Biochemist: What is the target, and where does the antibody sit?

Structural biologist: It is the excisionase of ICEBs1, a mobile genetic element from Bacillota, or possibly one domain of it. The antibody Fv sits on a mostly helical surface with hydrophobic and basic side chains. Every structure here is computed, and each effect reflects a model's rating of the interface rather than a measurement.

Biochemist: The target sequence is MKKSYLTSKDVMEITGVKKAKAYEIIRGLREKSFDGKEPWGDTYEAQYIGKKVIPVSIFIKAFPHAKAAIRSME

The starting Fv, numbered sequentially along each chain, is VH: EVQLQQSGPELVKPGASVKMSCKASGYTFTKDYMHWVKQKPGQGLEWIGYIFIPFDIIKYNEKFKGKATLTSDKSSSTAYMELSSLTSEDSAVYYCARGSTLDYWGQGTLVTVSA VL: DIVMTQSPATLSVTPGDRVSLSCRASQSIDNYLHWYRQKSHESPRLLIKYASTLESGIPSRFSGSGSGSDFTLSINSVEPEDVGVYYCQNVYGIPLTFGSGTKLEIK

Structure prediction before any mutation:
């Protein structure tokens, strides 16, 4: 796969949800990837706070059936 | 420990609708997938669709769009499938199966469409 | 749609035999393939996930191999309880198609 990250538009295309739900998905999966740790504030990951993107590697764990759809975006 | 208890058999007439249930226990219903699978008597398995329950994302096999409607009730840990405009081609056992790997299956609901 | 082709349709064996069941996808699906066994009058049971990972509780005589478009389920010493129909399933992309099945029988 050549894509490293998915935008909210990408998530909308893959899942068929509207923009607000796509943000909810990205936020929810990113929060789970921090294993209960605070995902915001003064951590070195702060550069991703407020951005509506998610790594493909994290997304595919929750949406394994999206593999073909993600490949088609390359 | 994980159990998927499906509703009982249905004998229905052509043109009617039927709604069947799949009640989950022994795991966190709201964190997982629920798939539905059709099996005609003596035949193979056909994937109908799934709900990814955390986000209420529903995907259908195109073949079943307009035929099957998938819903869930998080408060009762129950998934539902409704089949509409029934014909003899809809006579089958219908399974629910949880997880992205379909690792636990219900016992099946037999639907018989008979004039 | 990704078509999953299983062969043979029926396989008759003696207990203790080593057997191999074939599943072919109409396009590359990486390792996004699961194997199930369905015994008579029962629901399907997951055996192998992601082509080669043995599901917890499944006997070690079962193994899976392959990637891309050609996949094999192997049973290194068939037991009478292994009678049933074996299905492969594409999980790479929707629709999540099953193969037509291989029926395993004891002679």
């Amino acid at each position: 796969m050549k894509k490293s990250y998915l935008t909210s538009k990408d998530v909308m295309e893959i899942t068929g949800v509207k923009k607000a739900k796509a943000y909810e998905i990205i936020r929810g999966l990113r929060e789970k990837s921090f294993d209960g740790k605070e995902p915001w504030g003064d951590t070195y990951e702060a550069q991703y706070i407020g951005k509506k993107v998610i790594p493909v590697s994290i997304f595919i764990k929750a949406f394994p059936h999206a593999k073909a759809a993600i490949r088609s975006m390359e | 420990e994980v159990q998927l208890q499906q509703s009982g058999p249905e004998l229905v007439k052509p043109g009617a609708s039927v709604k069947m249930s799949c009640k989950a226990s022994g795991y966190t219903f709201t964190k997982d997938y629920m798939h539905w699978v059709k099996q005609k008597p003596g035949q193979g398995l056909e994937w109908i669709g799934y709900i990814f329950i955390p986000f209420d994302i529903i995907k259908y096999n195109e073949k079943f769009k307009g035929k099957a409607t998938l819903t869930s009730d998080k408060s009762s840990s129950t998934a539902y499938m409704e089949l509409s405009s029934l014909t003899s081609e809809d006579s089958a056992v219908y399974y629910c199966a949880r997880g992205s790997t379909l690792d636990y299956w219900g016992q099946g609901t037999l639907v018989t469409v008979s004039a | 749609d990704i078509v999953m082709t299983q062969s043979p349709a029926t396989l008759s064996v003696t207990p203790g035999d080593r057997v191999s069941l074939s599943c072919r996808a109409s396009q590359s699906i990486d390792n996004y393939l699961h194997w199930y066994r369905q015994k008579s009058h029962e629901s399907p049971r997951l055996l192998i996930k992601y082509a080669s990972t043995l599901e917890s509780g499944i006997p070690s005589r079962f193994s899976g191999s392959g990637s891309g478009s050609d996949f094999t389920l192997s049973i290194n010493s068939v037991e009478p309880e292994d009678v049933g129909v074996y299905y492969c399933q594409n999980v790479y992309g929707i629709p999540l198609t099953f193969g037509s099945g291989t029926k395993l029988e004891i002679k």

What does the heavy-chain substitution I57V do?

Structural biologist: Ile57, in CDR-H2, lies against target Thr15, Val17, Ile25 and Phe63. The mutant ranks higher and becomes the template. Valine, a carbon shorter, keeps only Thr15 and Phe63. Heavy-chain Ser100 gains a backbone hydrogen bond to target His65, while light-chain Val91 loses its own and heavy-chain Lys59 loses its bond to target Thr15. These contacts do not readily explain the gain.

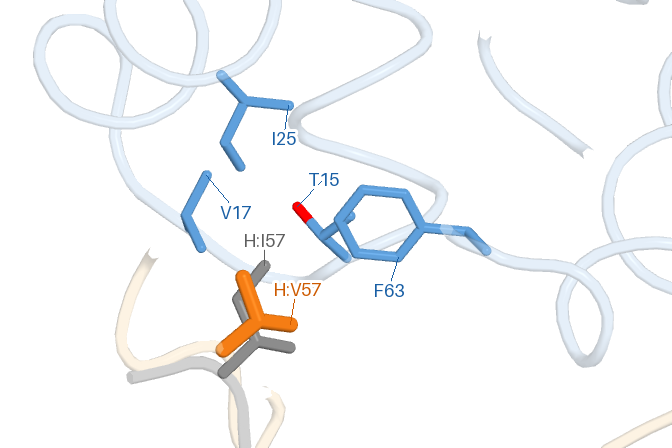
Heavy-chain I57V is shown with target Thr15, Val17, Ile25 and Phe63, with the old side chain gray, the new one orange and the target's residues blue. Throughout, dashed lines are the polar contacts of just the one model drawn; the discussion ignores those that don't recur across predictions.

Biochemist: What about light-chain D30G, Y32F and Y50K together?

Structural biologist: Asp30 forms a salt bridge with target Lys67, Tyr32 rests against Pro64 and Lys67, and Tyr50 grazes Pro64. This mutant is much less likely to bind, by the model, which cannot place it reliably. Removing an acid and adding a lysine near a basic patch may be unfavorable, but the substitutions cannot be judged separately.

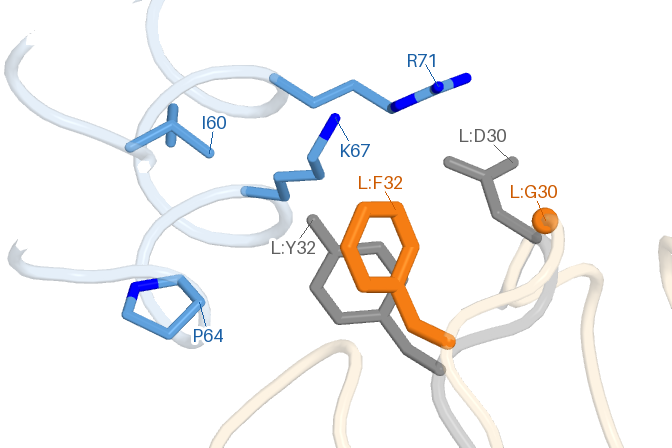
Light-chain Y32F and D30G appear with target Ile60, Pro64, Lys67 and Arg71.

Biochemist: And light-chain D30E?

Structural biologist: Asp30, in CDR-L1, pairs with target Lys67. The mutant ranks about level with the template, which stays. The longer glutamate reaches Arg71 as well as Lys67, while heavy-chain Ser100 loses its bond to target His65. Either acid seems to suit this patch.

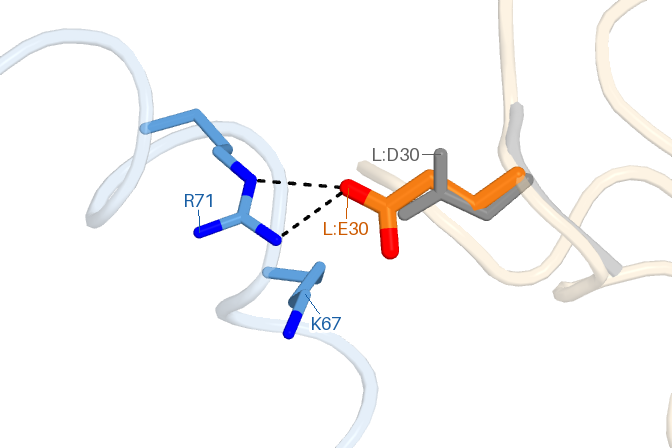
Light-chain D30E appears with target Lys67 and Arg71.

Biochemist: How does heavy-chain F55E fare?

Structural biologist: Phe55, in CDR-H2, lies along target Glu24, Ile25 and Leu29, with its backbone hydrogen-bonded to Lys21. The substitution is predicted to destabilize the complex greatly. Glutamate keeps that bond, still touches Ile25 and adds a salt bridge to Lys21, but it leaves Glu24 and Leu29. An exposed ion pair probably cannot replace a broad nonpolar ring, and Glu24 may repel the new charge.

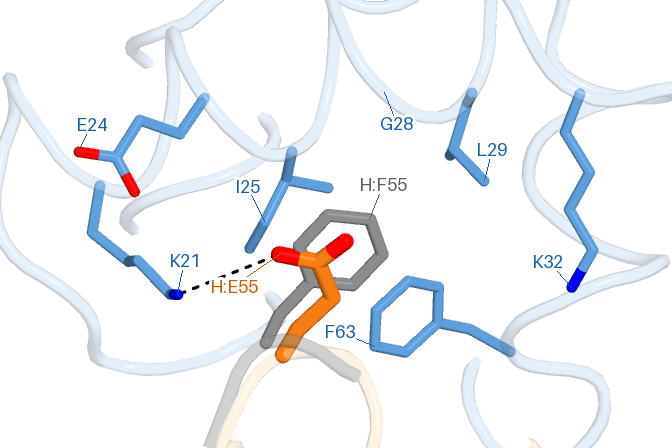
Heavy-chain F55E is shown among target residues including Lys21, Glu24, Ile25 and Leu29.

Biochemist: Suppose heavy-chain F52A is combined with light-chain Y50M and Y92L.

Structural biologist: Phe52 covers target Ala62 and Phe63, and Tyr50 skims Pro64. Tyr92 lies against Lys67 and Ala68, and hydrogen-bonds to Arg71 and, backbone to backbone, to Ala68. The mutant ranks far lower, and its position on the target is uncertain. Lost aromatic surface is a plausible cause, though no one ring can be blamed.

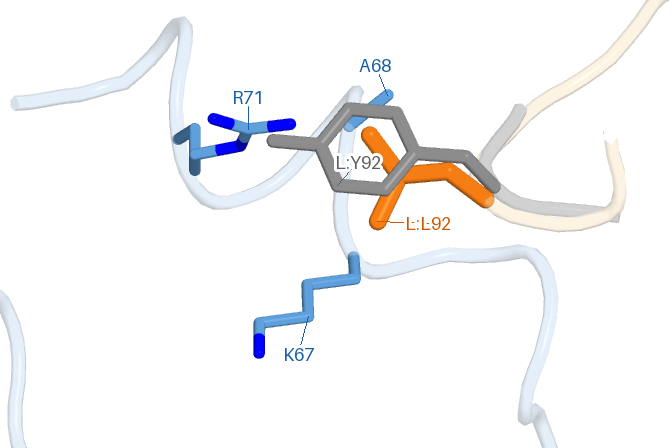
Light-chain Y92L appears with target Lys67, Ala68 and Arg71.

Biochemist: What happens with light-chain L96M?

Structural biologist: Leu96, in CDR-L3, sits against target His65. The substitution is predicted to diminish binding sharply. Methionine still meets His65, but heavy-chain Ser100 loses target Pro64, and light-chain Tyr92 loses its backbone bond to target Ala68. Leucine's particular size and shape may seat the histidine so that neighboring contacts line up.

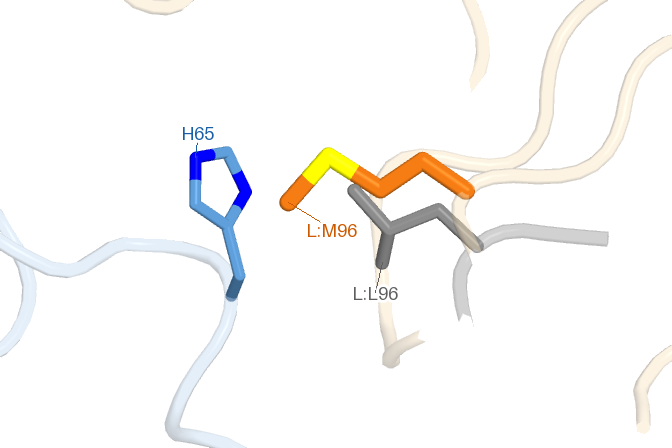
Light-chain L96M appears with target His65.

Biochemist: And heavy-chain F55G?

Structural biologist: Phe55 holds target Lys21 through its backbone and spans Glu24, Ile25 and Leu29 with its ring. With glycine, the Fv is far less likely to bind, by the model, and no dependable arrangement emerges. Together with the glutamate result, this suggests that the helix needs a large hydrophobic partner. Glycine may also loosen the loop.

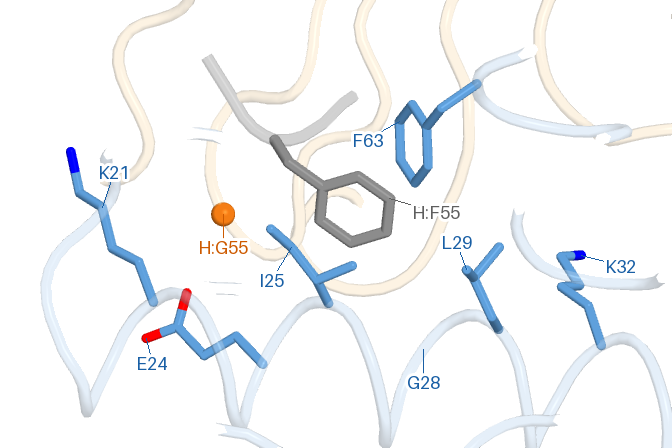
Heavy-chain F55G is shown among target residues including Lys21, Glu24, Ile25 and Leu29.

Biochemist: What of heavy-chain F52S and V57T with light-chain L96I?

Structural biologist: Phe52 contacts target Ala62 and Phe63, Val57 contacts Thr15 and Phe63, and Leu96 contacts His65. The combination ranks far below the template and cannot be placed with confidence. Hydroxyls may suit the nonpolar surface around Phe63 poorly, and isoleucine branches differently from leucine, but their shares are unknown.

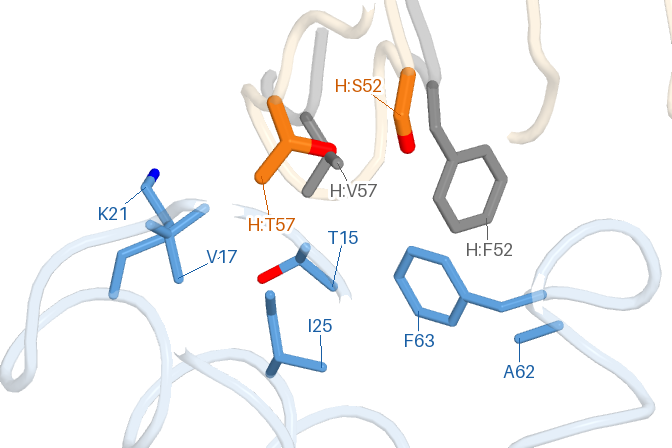
Heavy-chain V57T and F52S are overlaid on the template's pose near target residues including Thr15, Ala62 and Phe63.

Biochemist: How about heavy-chain S100Y with light-chain D30N and Y50K?

Structural biologist: Ser100, in CDR-H3, touches target Pro64 and bonds through its backbone to His65. Asp30 pairs with Lys67, and Tyr50 brushes Pro64. These substitutions are predicted to destabilize the complex severely, leaving its geometry unresolved. Again an acid goes and a lysine arrives near a basic surface, which could be responsible, as could crowding by the new tyrosine.

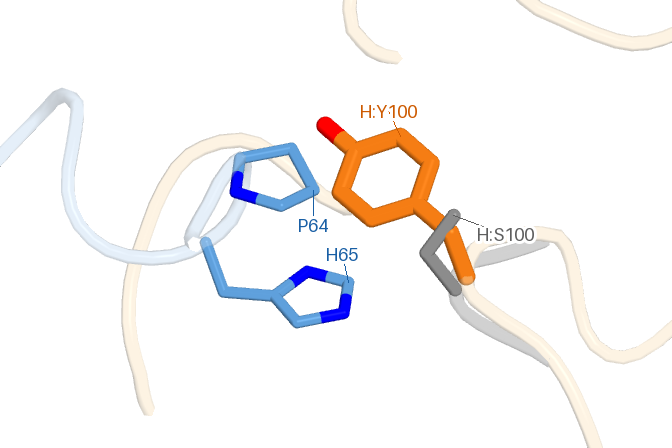
Heavy-chain S100Y is overlaid on the template's pose beside target Pro64 and His65.

Biochemist: Take heavy-chain Y33R with light-chain V91Y and Y92F.

Structural biologist: Tyr33 hydrogen-bonds to the backbone of target Ala62 and flanks His65, which Val91 also touches. Tyr92 runs along Lys67 and Ala68, bonding to Ala68 and Arg71. The mutant ranks much lower, with no trustworthy placement. New charge and bulk around His65 may disrupt its fit, and phenylalanine lacks tyrosine's hydroxyl, but none of these is tested alone.

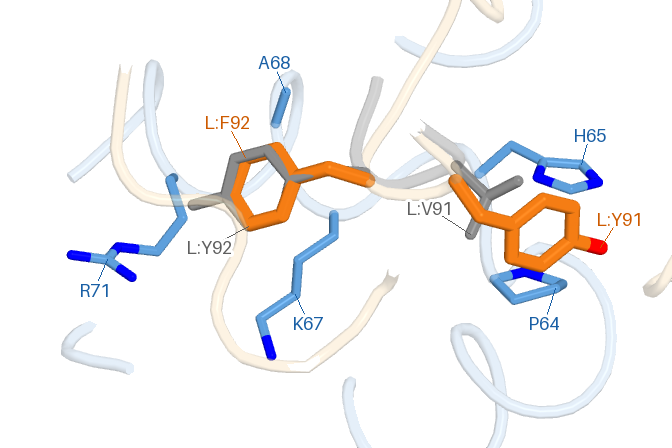
Light-chain Y92F and V91Y are overlaid on the template's pose with target Pro64, His65, Lys67, Ala68 and Arg71.

Biochemist: What does heavy-chain S100Q do?

Structural biologist: Ser100 meets target Pro64 and makes a backbone hydrogen bond to His65. Predicted binding is essentially unchanged, so the template stays. Glutamine preserves those contacts and adds a hydrogen bond to the backbone of target Lys61. There seems to be room for a longer polar side chain, though the bond may only repay the cost of ordering it.

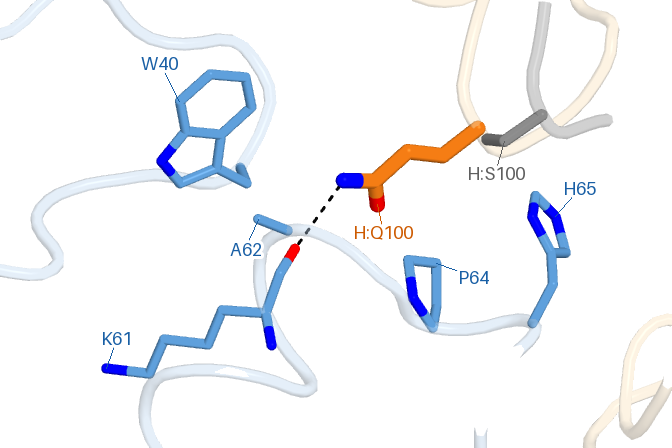
Heavy-chain S100Q appears with target Trp40, Lys61, Ala62, Pro64 and His65.

Biochemist: And heavy-chain F52L with light-chain Y32W and Y92H?

Structural biologist: Phe52 rests on target Ala62 and Phe63, Tyr32 on Pro64 and Lys67, and Tyr92 on Lys67 and Ala68, with a hydrogen bond to Arg71. By the model, this mutant is much less likely to bind, and where it would sit is unclear. The replacements are all hydrophobic or aromatic, so shape may matter at one or more of these positions.

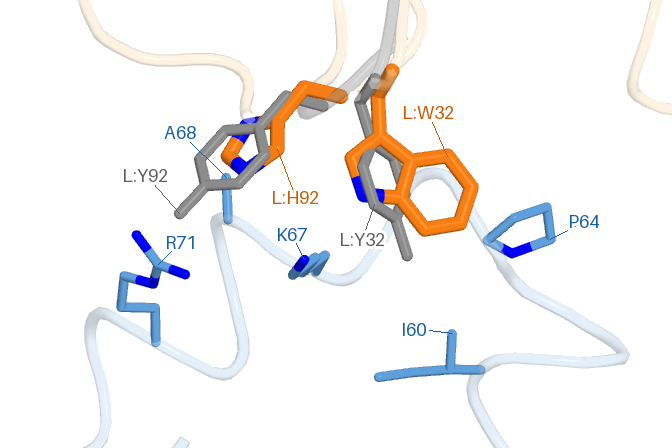
Light-chain Y92H and Y32W appear with target Ile60, Pro64, Lys67, Ala68 and Arg71.

Biochemist: What about heavy-chain G99S with light-chain D30E and I94T?

Structural biologist: Gly99 has no consistent contact with the target, Asp30 pairs with Lys67, and Ile94 just brushes His65. The combination is predicted to boost binding and becomes the template. Glu30 bridges Lys67 and Arg71, while Ser99 and Thr94 touch the target no more than their predecessors do. Light-chain Val91 takes back the backbone bond to target His65 from heavy-chain Ser100, light-chain Tyr92 adds one to target Lys67, and heavy-chain Val57 leaves target Thr15. Since D30E alone makes no clear difference, one or both of the other substitutions presumably contribute, perhaps by shaping the loops.

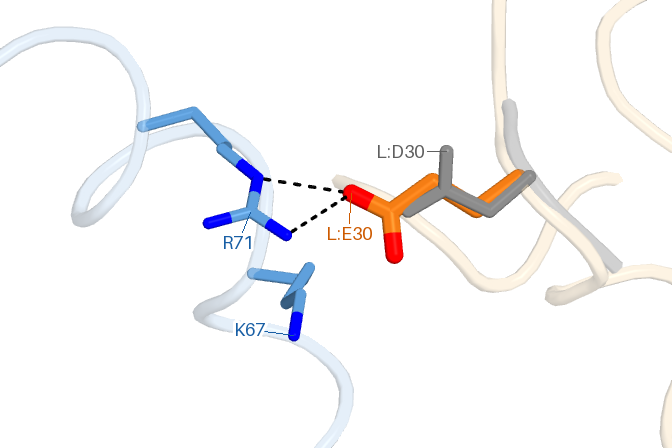
Light-chain D30E is shown beside target Lys67 and Arg71.

Biochemist: From that template, what does light-chain E30Q do?

Structural biologist: Glu30 forms salt bridges with target Lys67 and Arg71. The amide is predicted to diminish binding greatly. Gln30 only grazes Arg71, and light-chain Tyr32 and Val91 no longer rest against target Pro64 and His65, respectively. Glutamine is nearly the same size as glutamate, so negative charge is probably what counts, consistent with aspartate also serving here.

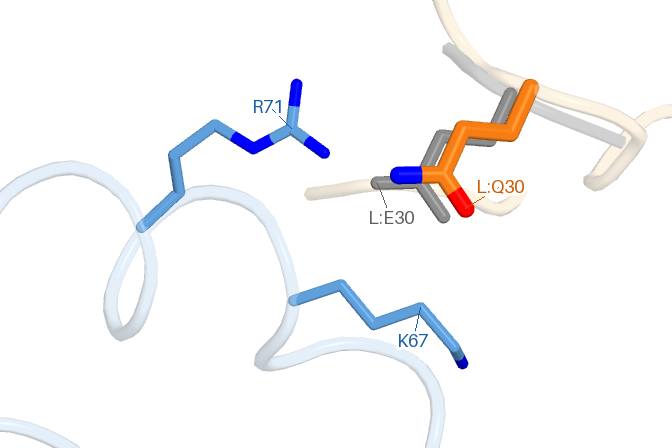
Light-chain E30Q appears with target Lys67 and Arg71.

Biochemist: Consider heavy-chain K59T with light-chain Y32L and Y92H.

Structural biologist: Lys59 hydrogen-bonds to the backbone of target Ile14 and touches Thr15. Tyr32 covers Pro64 and Lys67, while Tyr92 lies along Lys67 and Ala68, bonded backbone to backbone. This mutant ranks far lower. Thr59 makes no lasting contact, Leu32 hardly reaches Lys67, and His92 retains only its packing with Ala68. Smaller side chains seem to loosen both edges of the interface, though their effects cannot be separated.

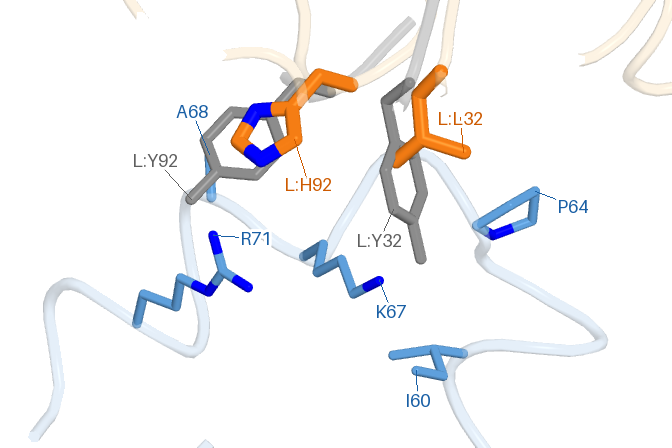
Light-chain Y92H and Y32L appear with target Ile60, Pro64, Lys67, Ala68 and Arg71.

Biochemist: How does light-chain L96T compare?

Structural biologist: Leu96 presses against target His65. The substitution is predicted to destabilize the complex. Threonine scarcely reaches the histidine, and light-chain Val91 loses its hold on it, although heavy-chain His35 gains a hydrogen bond to it. Since the longer methionine also ranks lower than leucine, a precise fit probably matters more than hydrophobicity alone.

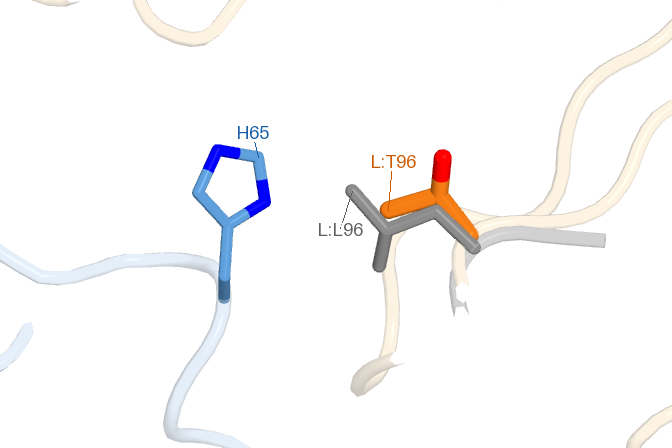
Light-chain L96T appears with target His65.

Biochemist: And heavy-chain Y33N, F52V and V57S?

Structural biologist: Tyr33 bonds to the backbone of target Ala62 and lies against Pro64 and His65. Phe52 touches Ala62 and Phe63, and Val57 touches Phe63. The mutant is far less likely to bind, by the model, which finds no convincing orientation. Shrinking all three probably uncovers the nonpolar center of the site.

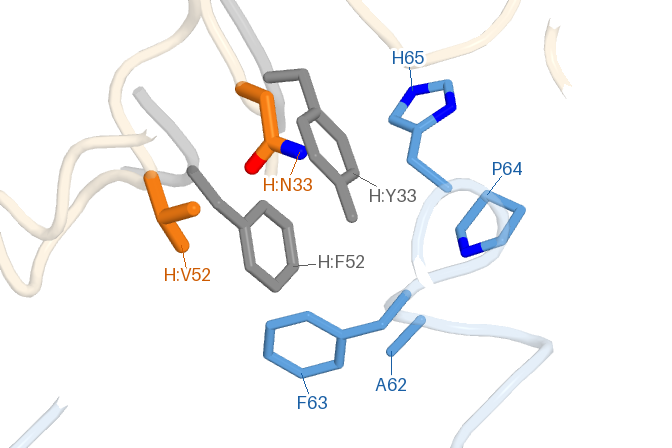
Heavy-chain Y33N and F52V are overlaid on the template's pose with target Ala62, Phe63, Pro64 and His65.

Biochemist: Which design comes out best overall?

Structural biologist: The one carrying heavy-chain I57V and G99S with light-chain D30E and I94T. It ranks far higher than the start, and its interface is predicted with confidence.

Its sequence is VH: EVQLQQSGPELVKPGASVKMSCKASGYTFTKDYMHWVKQKPGQGLEWIGYIFIPFDVIKYNEKFKGKATLTSDKSSSTAYMELSSLTSEDSAVYYCARSSTLDYWGQGTLVTVSA VL: DIVMTQSPATLSVTPGDRVSLSCRASQSIENYLHWYRQKSHESPRLLIKYASTLESGIPSRFSGSGSGSDFTLSINSVEPEDVGVYYCQNVYGTPLTFGSGTKLEIK

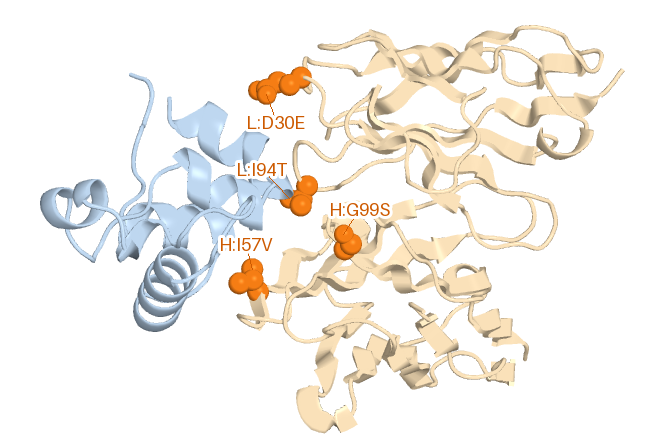
The whole final complex has the target in pale blue, the binder in pale orange and the side chains that differ from the start as orange spheres.

Biochemist: So what does this target want from a binder?

Structural biologist: The predictions favor a snug enclosure for target His65, made by heavy-chain Tyr33, His35 and Tyr50 with light-chain Val91 and Leu96. They also favor a large hydrophobic ring at heavy-chain 55, against the helix bearing target Ile25, and an acid at light-chain 30, facing target Lys67 and Arg71. Valine is preferred to isoleucine at heavy-chain 57, and serine or glutamine suits heavy-chain 100.

Heavy-chain Tyr33, Phe52 and Lys59 and light-chain Tyr32 and Tyr92 look worth keeping, though they change only in combinations. The predictions argue against neutralizing the light-chain acid, swapping light-chain Leu96 for methionine or threonine, replacing several interface aromatics at once, or trading the heavy-chain Phe55 ring for a salt bridge.